# Side-chain replacements in a minibinder against cystatin-B

The binder covered a surface of Triplophysa cystatin-B made up of one side of a helix, the neighbouring strands and nearby loops. No design described here was made or assayed, and all structures and outcomes are computational predictions.

Target sequence: MSRPVGGYGEEIDLHSEIQGICEKVKPNVEKKADQKFHTFIPLSFIQQIVAGTNYIIKVYVGHAGADECIHVKVFQALSGNGGKLAVHGHQYPKTKADIITTF

Starting binder, 90 residues: MRERALELFRRIGELDPEARREELRSLLDLLEGQQSEPARSIRSAFRSVLEVPEGEAEAEMERFLSGFSEEALSILAFIFRVVLEELRAQ

Structure prediction before any mutation:
Amino acid sequence: MSRPVGGYGEEIDLHSEIQGICEKVKPNVEKKADQKFHTFIPLSFIQQIVAGTNYIIKVYVGHAGADECIHVKVFQALSGNGGKLAVHGHQYPKTKADIITTF
Amino acid sequence: MRERALELFRRIGELDPEARREELRSLLDLLEGQQSEPARSIRSAFRSVLEVPEGEAEAEMERFLSGFSEEALSILAFIFRVVLEELRAQ
Repeated sequence: MSRPVGGYGEEIDLHSEIQGICEKVKPNVEKKADQKFHTFIPLSFIQQIVAGTNYIIKVYVGHAGADECIHVKVFQALSGNGGKLAVHGHQYPKTKADIITTF
Repeated sequence: MRERALELFRRIGELDPEARREELRSLLDLLEGQQSEPARSIRSAFRSVLEVPEGEAEAEMERFLSGFSEEALSILAFIFRVVLEELRAQ
């Protein structure tokens, strides 16, 4: 139960690199989810190395201690292709306790 | 990055010191169970700050930040910026 399926690695805790990705994709995530998230703090993620990287990121979006998250799938192209980011999907609403599943 | 994180912490307290304490408690719960070095550093600092009087909170935070990695400082500054913006919108 410790490993996600689909060739993804183990869940990785709080990491500064994911903050930058989340800041860049936030407007697109809000558009696709039809939501405005005033709190958007990444908590953890899983990743799959392909020609680029697929991330599924657990992002805290609760307000005033509310237990509310969104899981966001983001593809990041290789640095040779500019490292461009694409939002490929999301699952919302989720809670902090919801484990990251592949999608 | 240390000075930025501490500045943001001070500004949050200037707006509302009780809200600052509640946010630290909420964030401590949010990071519960995470094993990374940044998460451990942040939780340790938050626990210690919550155990001192409000008038000592900033000195206690500064004491802990002197030992933070650059990664932990970057994450903390990001979190404090979010908290500050959230409180100012109220």

The binder initially touched the target through helix 2, the following loop and helix 5. At each step, replacements were applied to the best design so far, the incumbent, and compared with it. They were carried forward only where stated.

## Step 1: S36P and I75E

With S36P and I75E, the design ranked far lower, and no reliable complex was predicted. Binder S36 had made a backbone hydrogen bond to target D13, while I75, in helix 5, lay against target L14, H15, S16 and Q19. Proline may have distorted the loop, or glutamate may have been costly to bury.

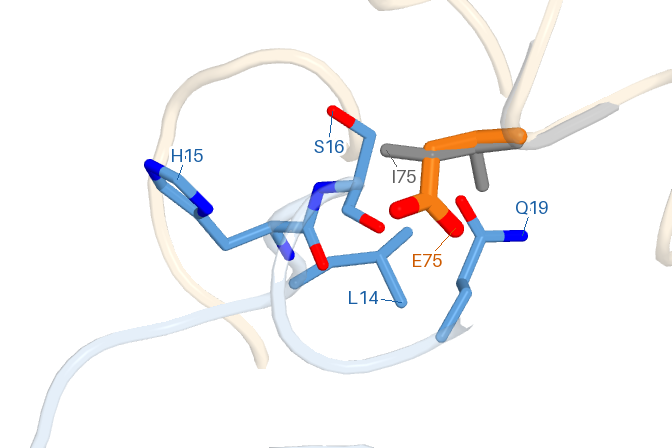
I75E superimposed on the earlier pose near target L14, H15, S16 and Q19, with the old side chain gray, the new one orange and target residues blue. Throughout, dashed lines are the polar contacts of just the one model drawn; the description keeps to bonds found in a majority of the models.

## Step 2: E71P, F78L and E86D

E71P, F78L and E86D, all in helix 5, were together expected to hurt binding. Proline gave up a hydrogen bond to the target S16 backbone. Leucine reached only Q19, whereas phenylalanine had also covered target E23 and P42. Aspartate still bonded to target H63 and met H38, but lost the bond to T39. Any of these losses could have mattered.

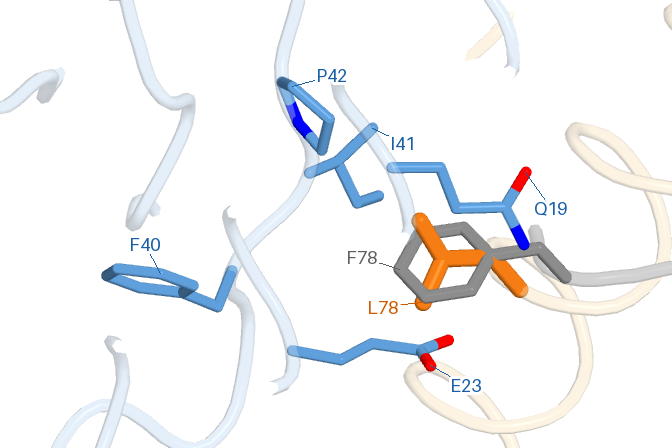
F78L beside target Q19, E23, F40, I41 and P42.

## Step 3: L30I, Q34R and F78L

The combination of L30I, Q34R and F78L ranked lower. In helix 2, I30 preserved the contacts with target L43 and Y60. In the loop, R34 traded hydrogen bonds to the target L14 and L43 backbone for salt bridges with E11 and D13, but approached the like-charged K58. L78 again reached only Q19, making the missing ring a shared suspect with step 2.

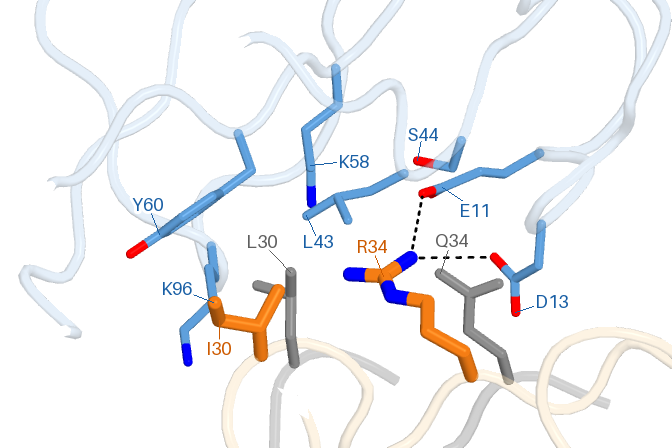
Q34R and L30I among target E11, D13, L43, S44, K58, Y60 and K96.

## Step 4: Q34F, S74E and E85R

Introducing Q34F, S74E and E85R produced a design that ranked higher and became the incumbent. F34 exchanged glutamine's hydrogen bonds for packing against target D13, L14, L43 and K96, plausibly a good fit for this partly nonpolar patch. In helix 5, E74 hydrogen-bonded to target S16, which serine had only grazed. R85 offered no evident benefit, lying near the like-charged target K26. Binder L31 and A39 also gained contact with target L14.

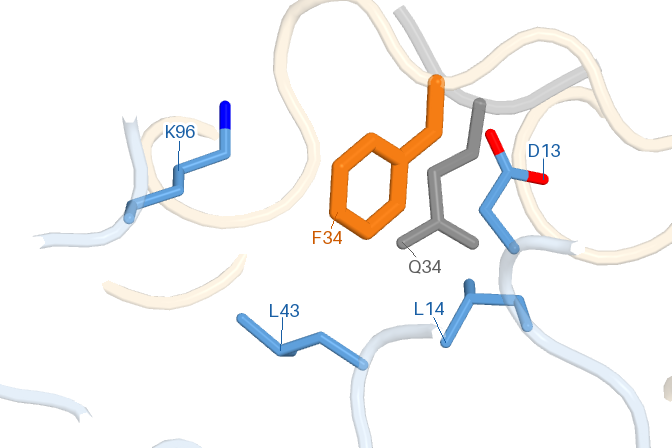
Q34F beside target D13, L14, L43 and K96.

## Step 5: E23W and F34Y

The pair E23W and F34Y ranked far higher, and both were carried forward. Binder E23, in helix 2, had lacked a persistent partner, whereas tryptophan spread across target T39, Y60, H63 and A64. Nearby, binder S26 gained contact with target A64 and a hydrogen bond to the G65 backbone. Y34 retained target D13, L43 and K96 but lost L14. The newly covered surface suggested tryptophan as the main contributor, although it was not tested alone.

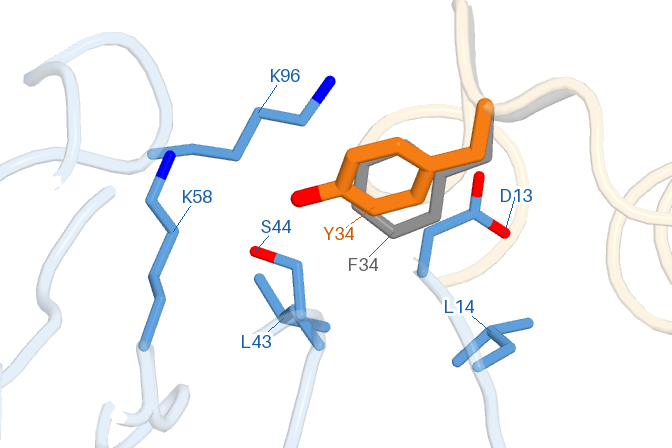
F34Y with target D13, L14, L43, S44, K58 and K96.

## Step 6: E32Y, S36N and I75N

E32Y, S36N and I75N were expected to hurt binding severely, and the binder could not be placed with confidence. In the incumbent's loop, the E32 backbone had bonded to target K96, and S36 to D13. As in step 1, a polar group replaced the isoleucine next to target L14, a possible cause that could not be separated from the loop changes.

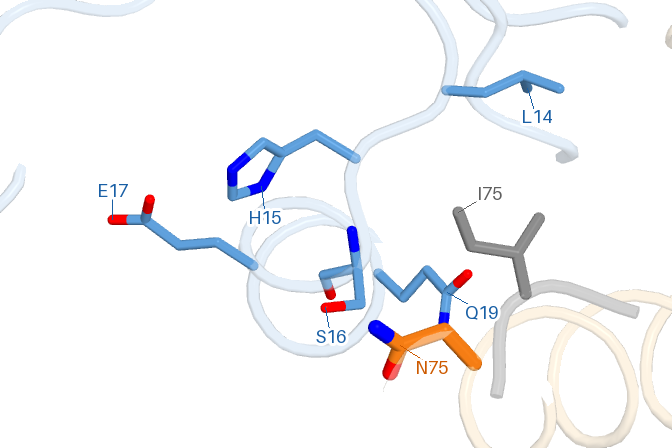
I75N overlaid on the earlier pose, with target L14, H15, S16, E17 and Q19.

## Step 7: E22R and A39E

A large drop in rank followed E22R and A39E, leaving no dependable model of the complex. Binder E22 had only brushed target A64, while A39, in helix 3, had rested on target L14. A longer, charged side chain probably fitted poorly against that leucine, though arginine may also have contributed.

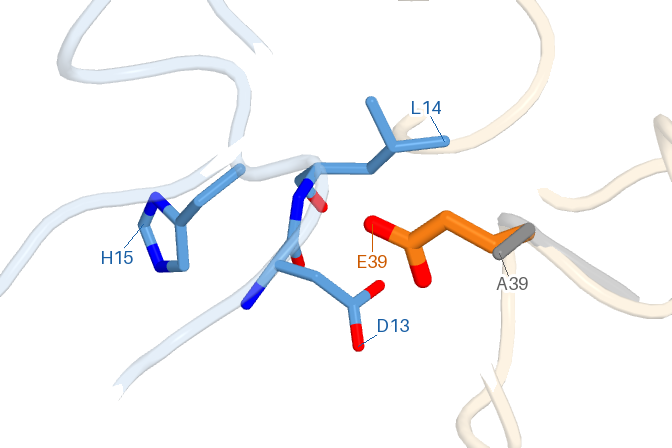
A39E placed on the earlier pose beside target D13, L14 and H15.

## Step 8: F78L and E86M

The variant carrying F78L and E86M ranked far lower, with its binding position unresolved. Binder F78 had covered target Q19, E23 and P42, and E86 had touched T39 and bonded to H63. Leucine offered less surface, and methionine could not readily reproduce that hydrogen bond, so helix 5 may have lost support at both sites.

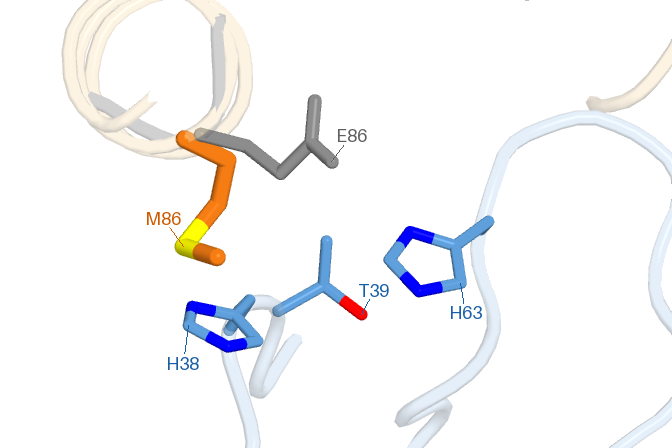
E86M mapped onto the earlier pose near target H38, T39 and H63.

## Step 9: S26D and E74R

S26D and E74R left the rank essentially unchanged, and the incumbent stayed. D26 touched target G65 but lacked serine's hydrogen bond and A64 contact, and binder W23 lost target T39, Y60 and H63. R74 lay against target S16, as glutamate had. New hydrogen bonds from binder E71 to target S16 and from E86 to the T39 backbone may have compensated.

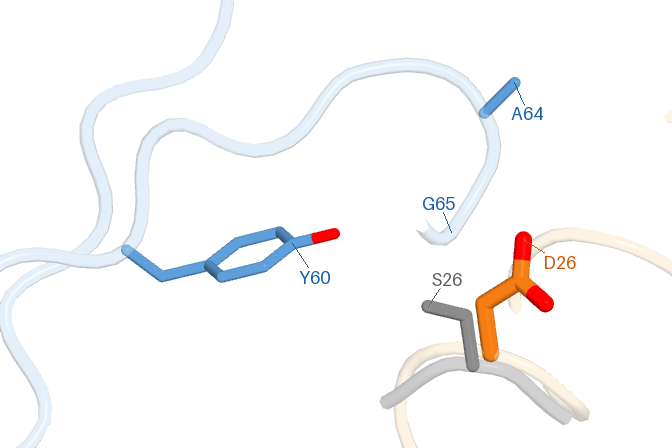
S26D beside target Y60, A64 and G65.

## Step 10: S26D and I75N

Together, S26D and I75N ranked far lower and yielded no credible bound arrangement. Binder S26 had contacted target A64 and G65, but aspartate there had been tolerated in step 9. Suspicion therefore fell on asparagine, which probably could not replace the hydrophobic packing of I75 against target L14 and its neighbours.

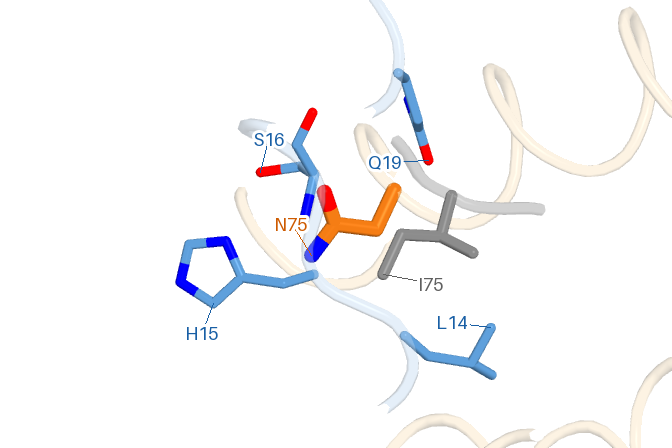
I75N set on the earlier pose with target L14, H15, S16 and Q19.

## Step 11: S36L and A39W

Combining S36L with A39W was expected to hurt binding greatly, and the predicted placement was unreliable. Leucine removed the hydroxyl that had bonded to target D13. Tryptophan may have been too bulky for the space that alanine had occupied beside target L14.

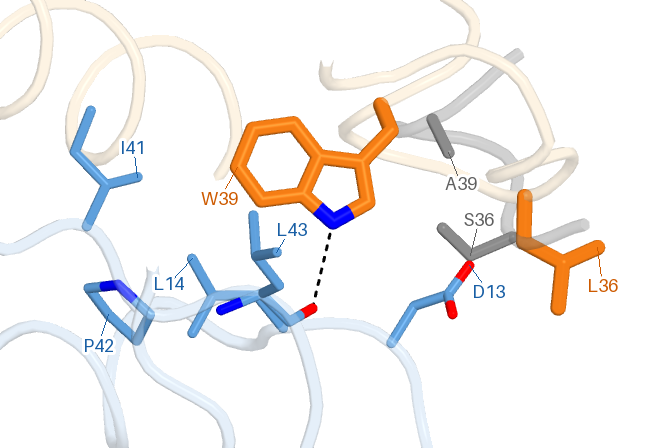
A39W and S36L with target D13, L14, I41, P42 and L43.

## Step 12: L30R and Q35V

The design with L30R and Q35V ranked far lower. R30 kept leucine's contacts with target Y60 and K96, adding L43, a hydrogen bond to the A66 backbone and a salt bridge with D67. V35 preserved the loop's backbone bond to target D13. Although binder W23, E74 and E86 lost some packing, the contacts did not explain so large a decline.

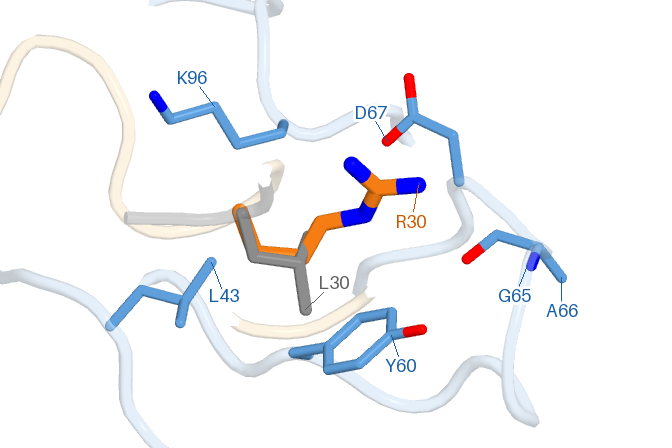
L30R among target L43, Y60, G65, A66, D67 and K96.

## Step 13: W23Y and A39L

After W23Y and A39L, the design fell far below the incumbent. Tyrosine made no lasting contact where tryptophan had covered target T39, Y60, H63 and A64, and binder S26 lost its hold on A64 and G65. L39 merely skimmed target D13, L14 and L43. Both a smaller ring at 23 and extra bulk at 39 were plausible causes.

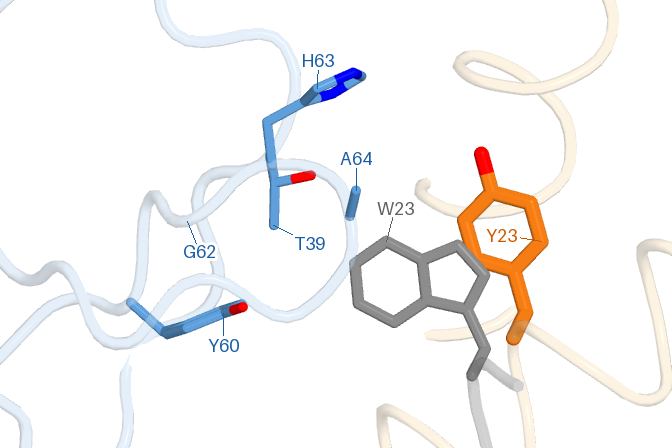
W23Y near target T39, Y60, G62, H63 and A64.

## Step 14: S26A and I75A

S26A with I75A ranked far lower. The binder shifted on the target, with A26 no longer engaging A64 or G65 and W23 losing much of its packing. A75 scarcely reached target L14, suggesting that this position needed bulk as well as nonpolar character, although the simultaneous loss of serine left that uncertain.

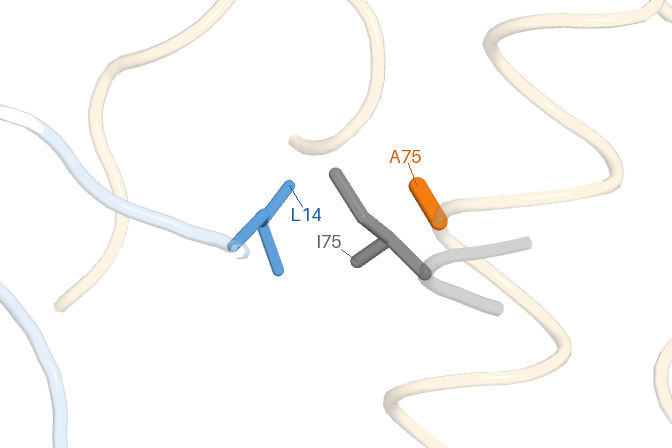
I75A beside target L14, with the old binder superimposed on the new pose.

## Step 15: A39V and E71K

A39V and E71K were jointly expected to hurt binding. V39 only grazed target D13, and neither it nor binder L31 retained packing on L14. K71 lost glutamate's hydrogen bond to the target S16 backbone, which an amine could not accept in its place. Even modest enlargement at 39 appeared unhelpful, though its effect was not isolated.

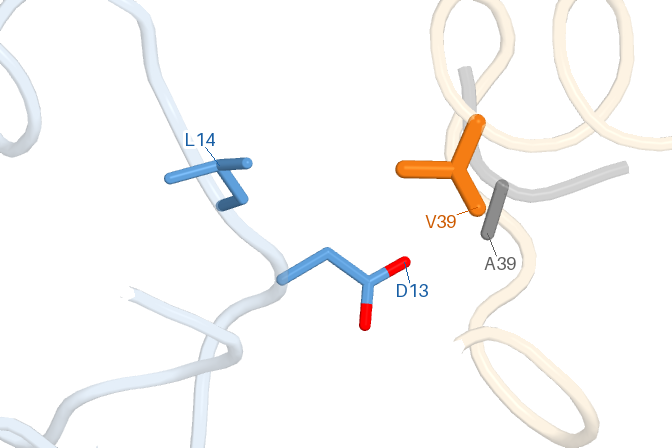
A39V next to target D13 and L14.

## Step 16: S36N and E74K

With S36N and E74K, the design ranked higher and replaced the incumbent. Serine had bonded only to target D13, whereas asparagine packed on D13 and bonded to the backbone of both D13 and L14, plausibly because its amide can donate and accept. K74 maintained contact with target S16, and binder E71 gained a bond to H15. Binder Q35 and A39 lost their contacts. In hindsight, S36N was unlikely to have caused the decline in step 6.

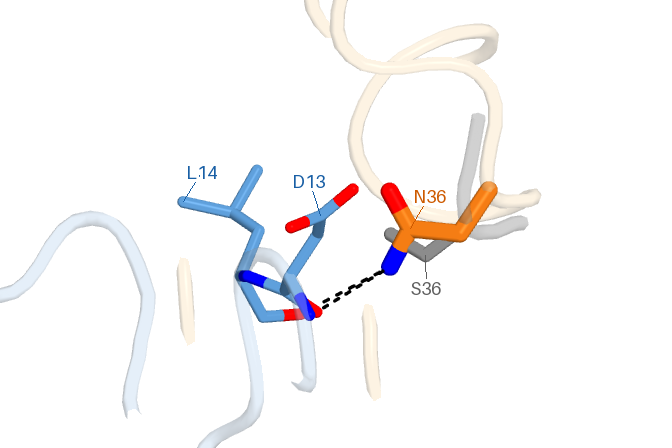
S36N beside target D13 and L14.

## Final design

The design from step 16 was the best overall, ranking far higher than the start with a confidently predicted interface. Its net replacements were E23W, Q34Y, S36N, S74K and E85R.

Final sequence: MRERALELFRRIGELDPEARREWLRSLLDLLEGYQNEPARSIRSAFRSVLEVPEGEAEAEMERFLSGFSEEALKILAFIFRVVLRELRAQ

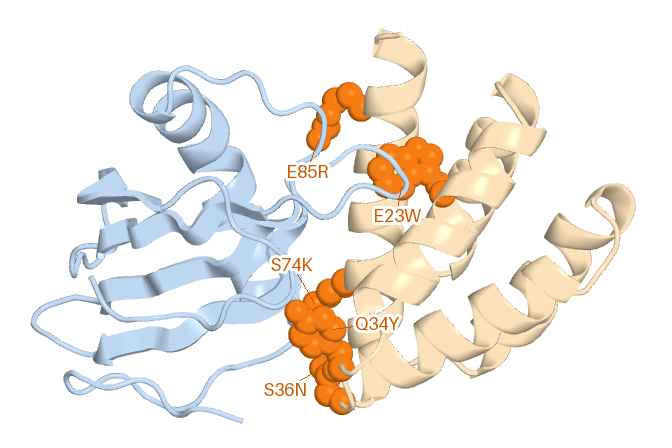
The final complex, with the target pale blue, the binder pale orange and side chains that differ from the start as orange spheres.

## What the predictions favored

Because replacements came in groups, individual preferences remained inferences. The predictions favored large hydrophobic or aromatic binder side chains: tryptophan at 23 over target T39, Y60, H63 and A64; leucine at 30 against L43 and Y60; a ring at 34 against D13 and L43; isoleucine at 75 against L14, H15 and S16; and phenylalanine at 78 across Q19, E23 and P42.

Polar support came from binder S26 at target G65, N36 at the D13 and L14 backbone, E71 at H15 and S16, and E86 at H38 and H63. Binder R81, paired with target E23, and V82, against T39 and I41, were never varied. Position 74 tolerated either charge.

The predictions argued against anything larger than alanine at binder position 39, polar or small residues at 75, leucine at 78, and giving up the glutamates at 71 and 86. Added salt bridges from arginine at 30 or 34 came with lower ranks, so extra contacts alone were a poor guide.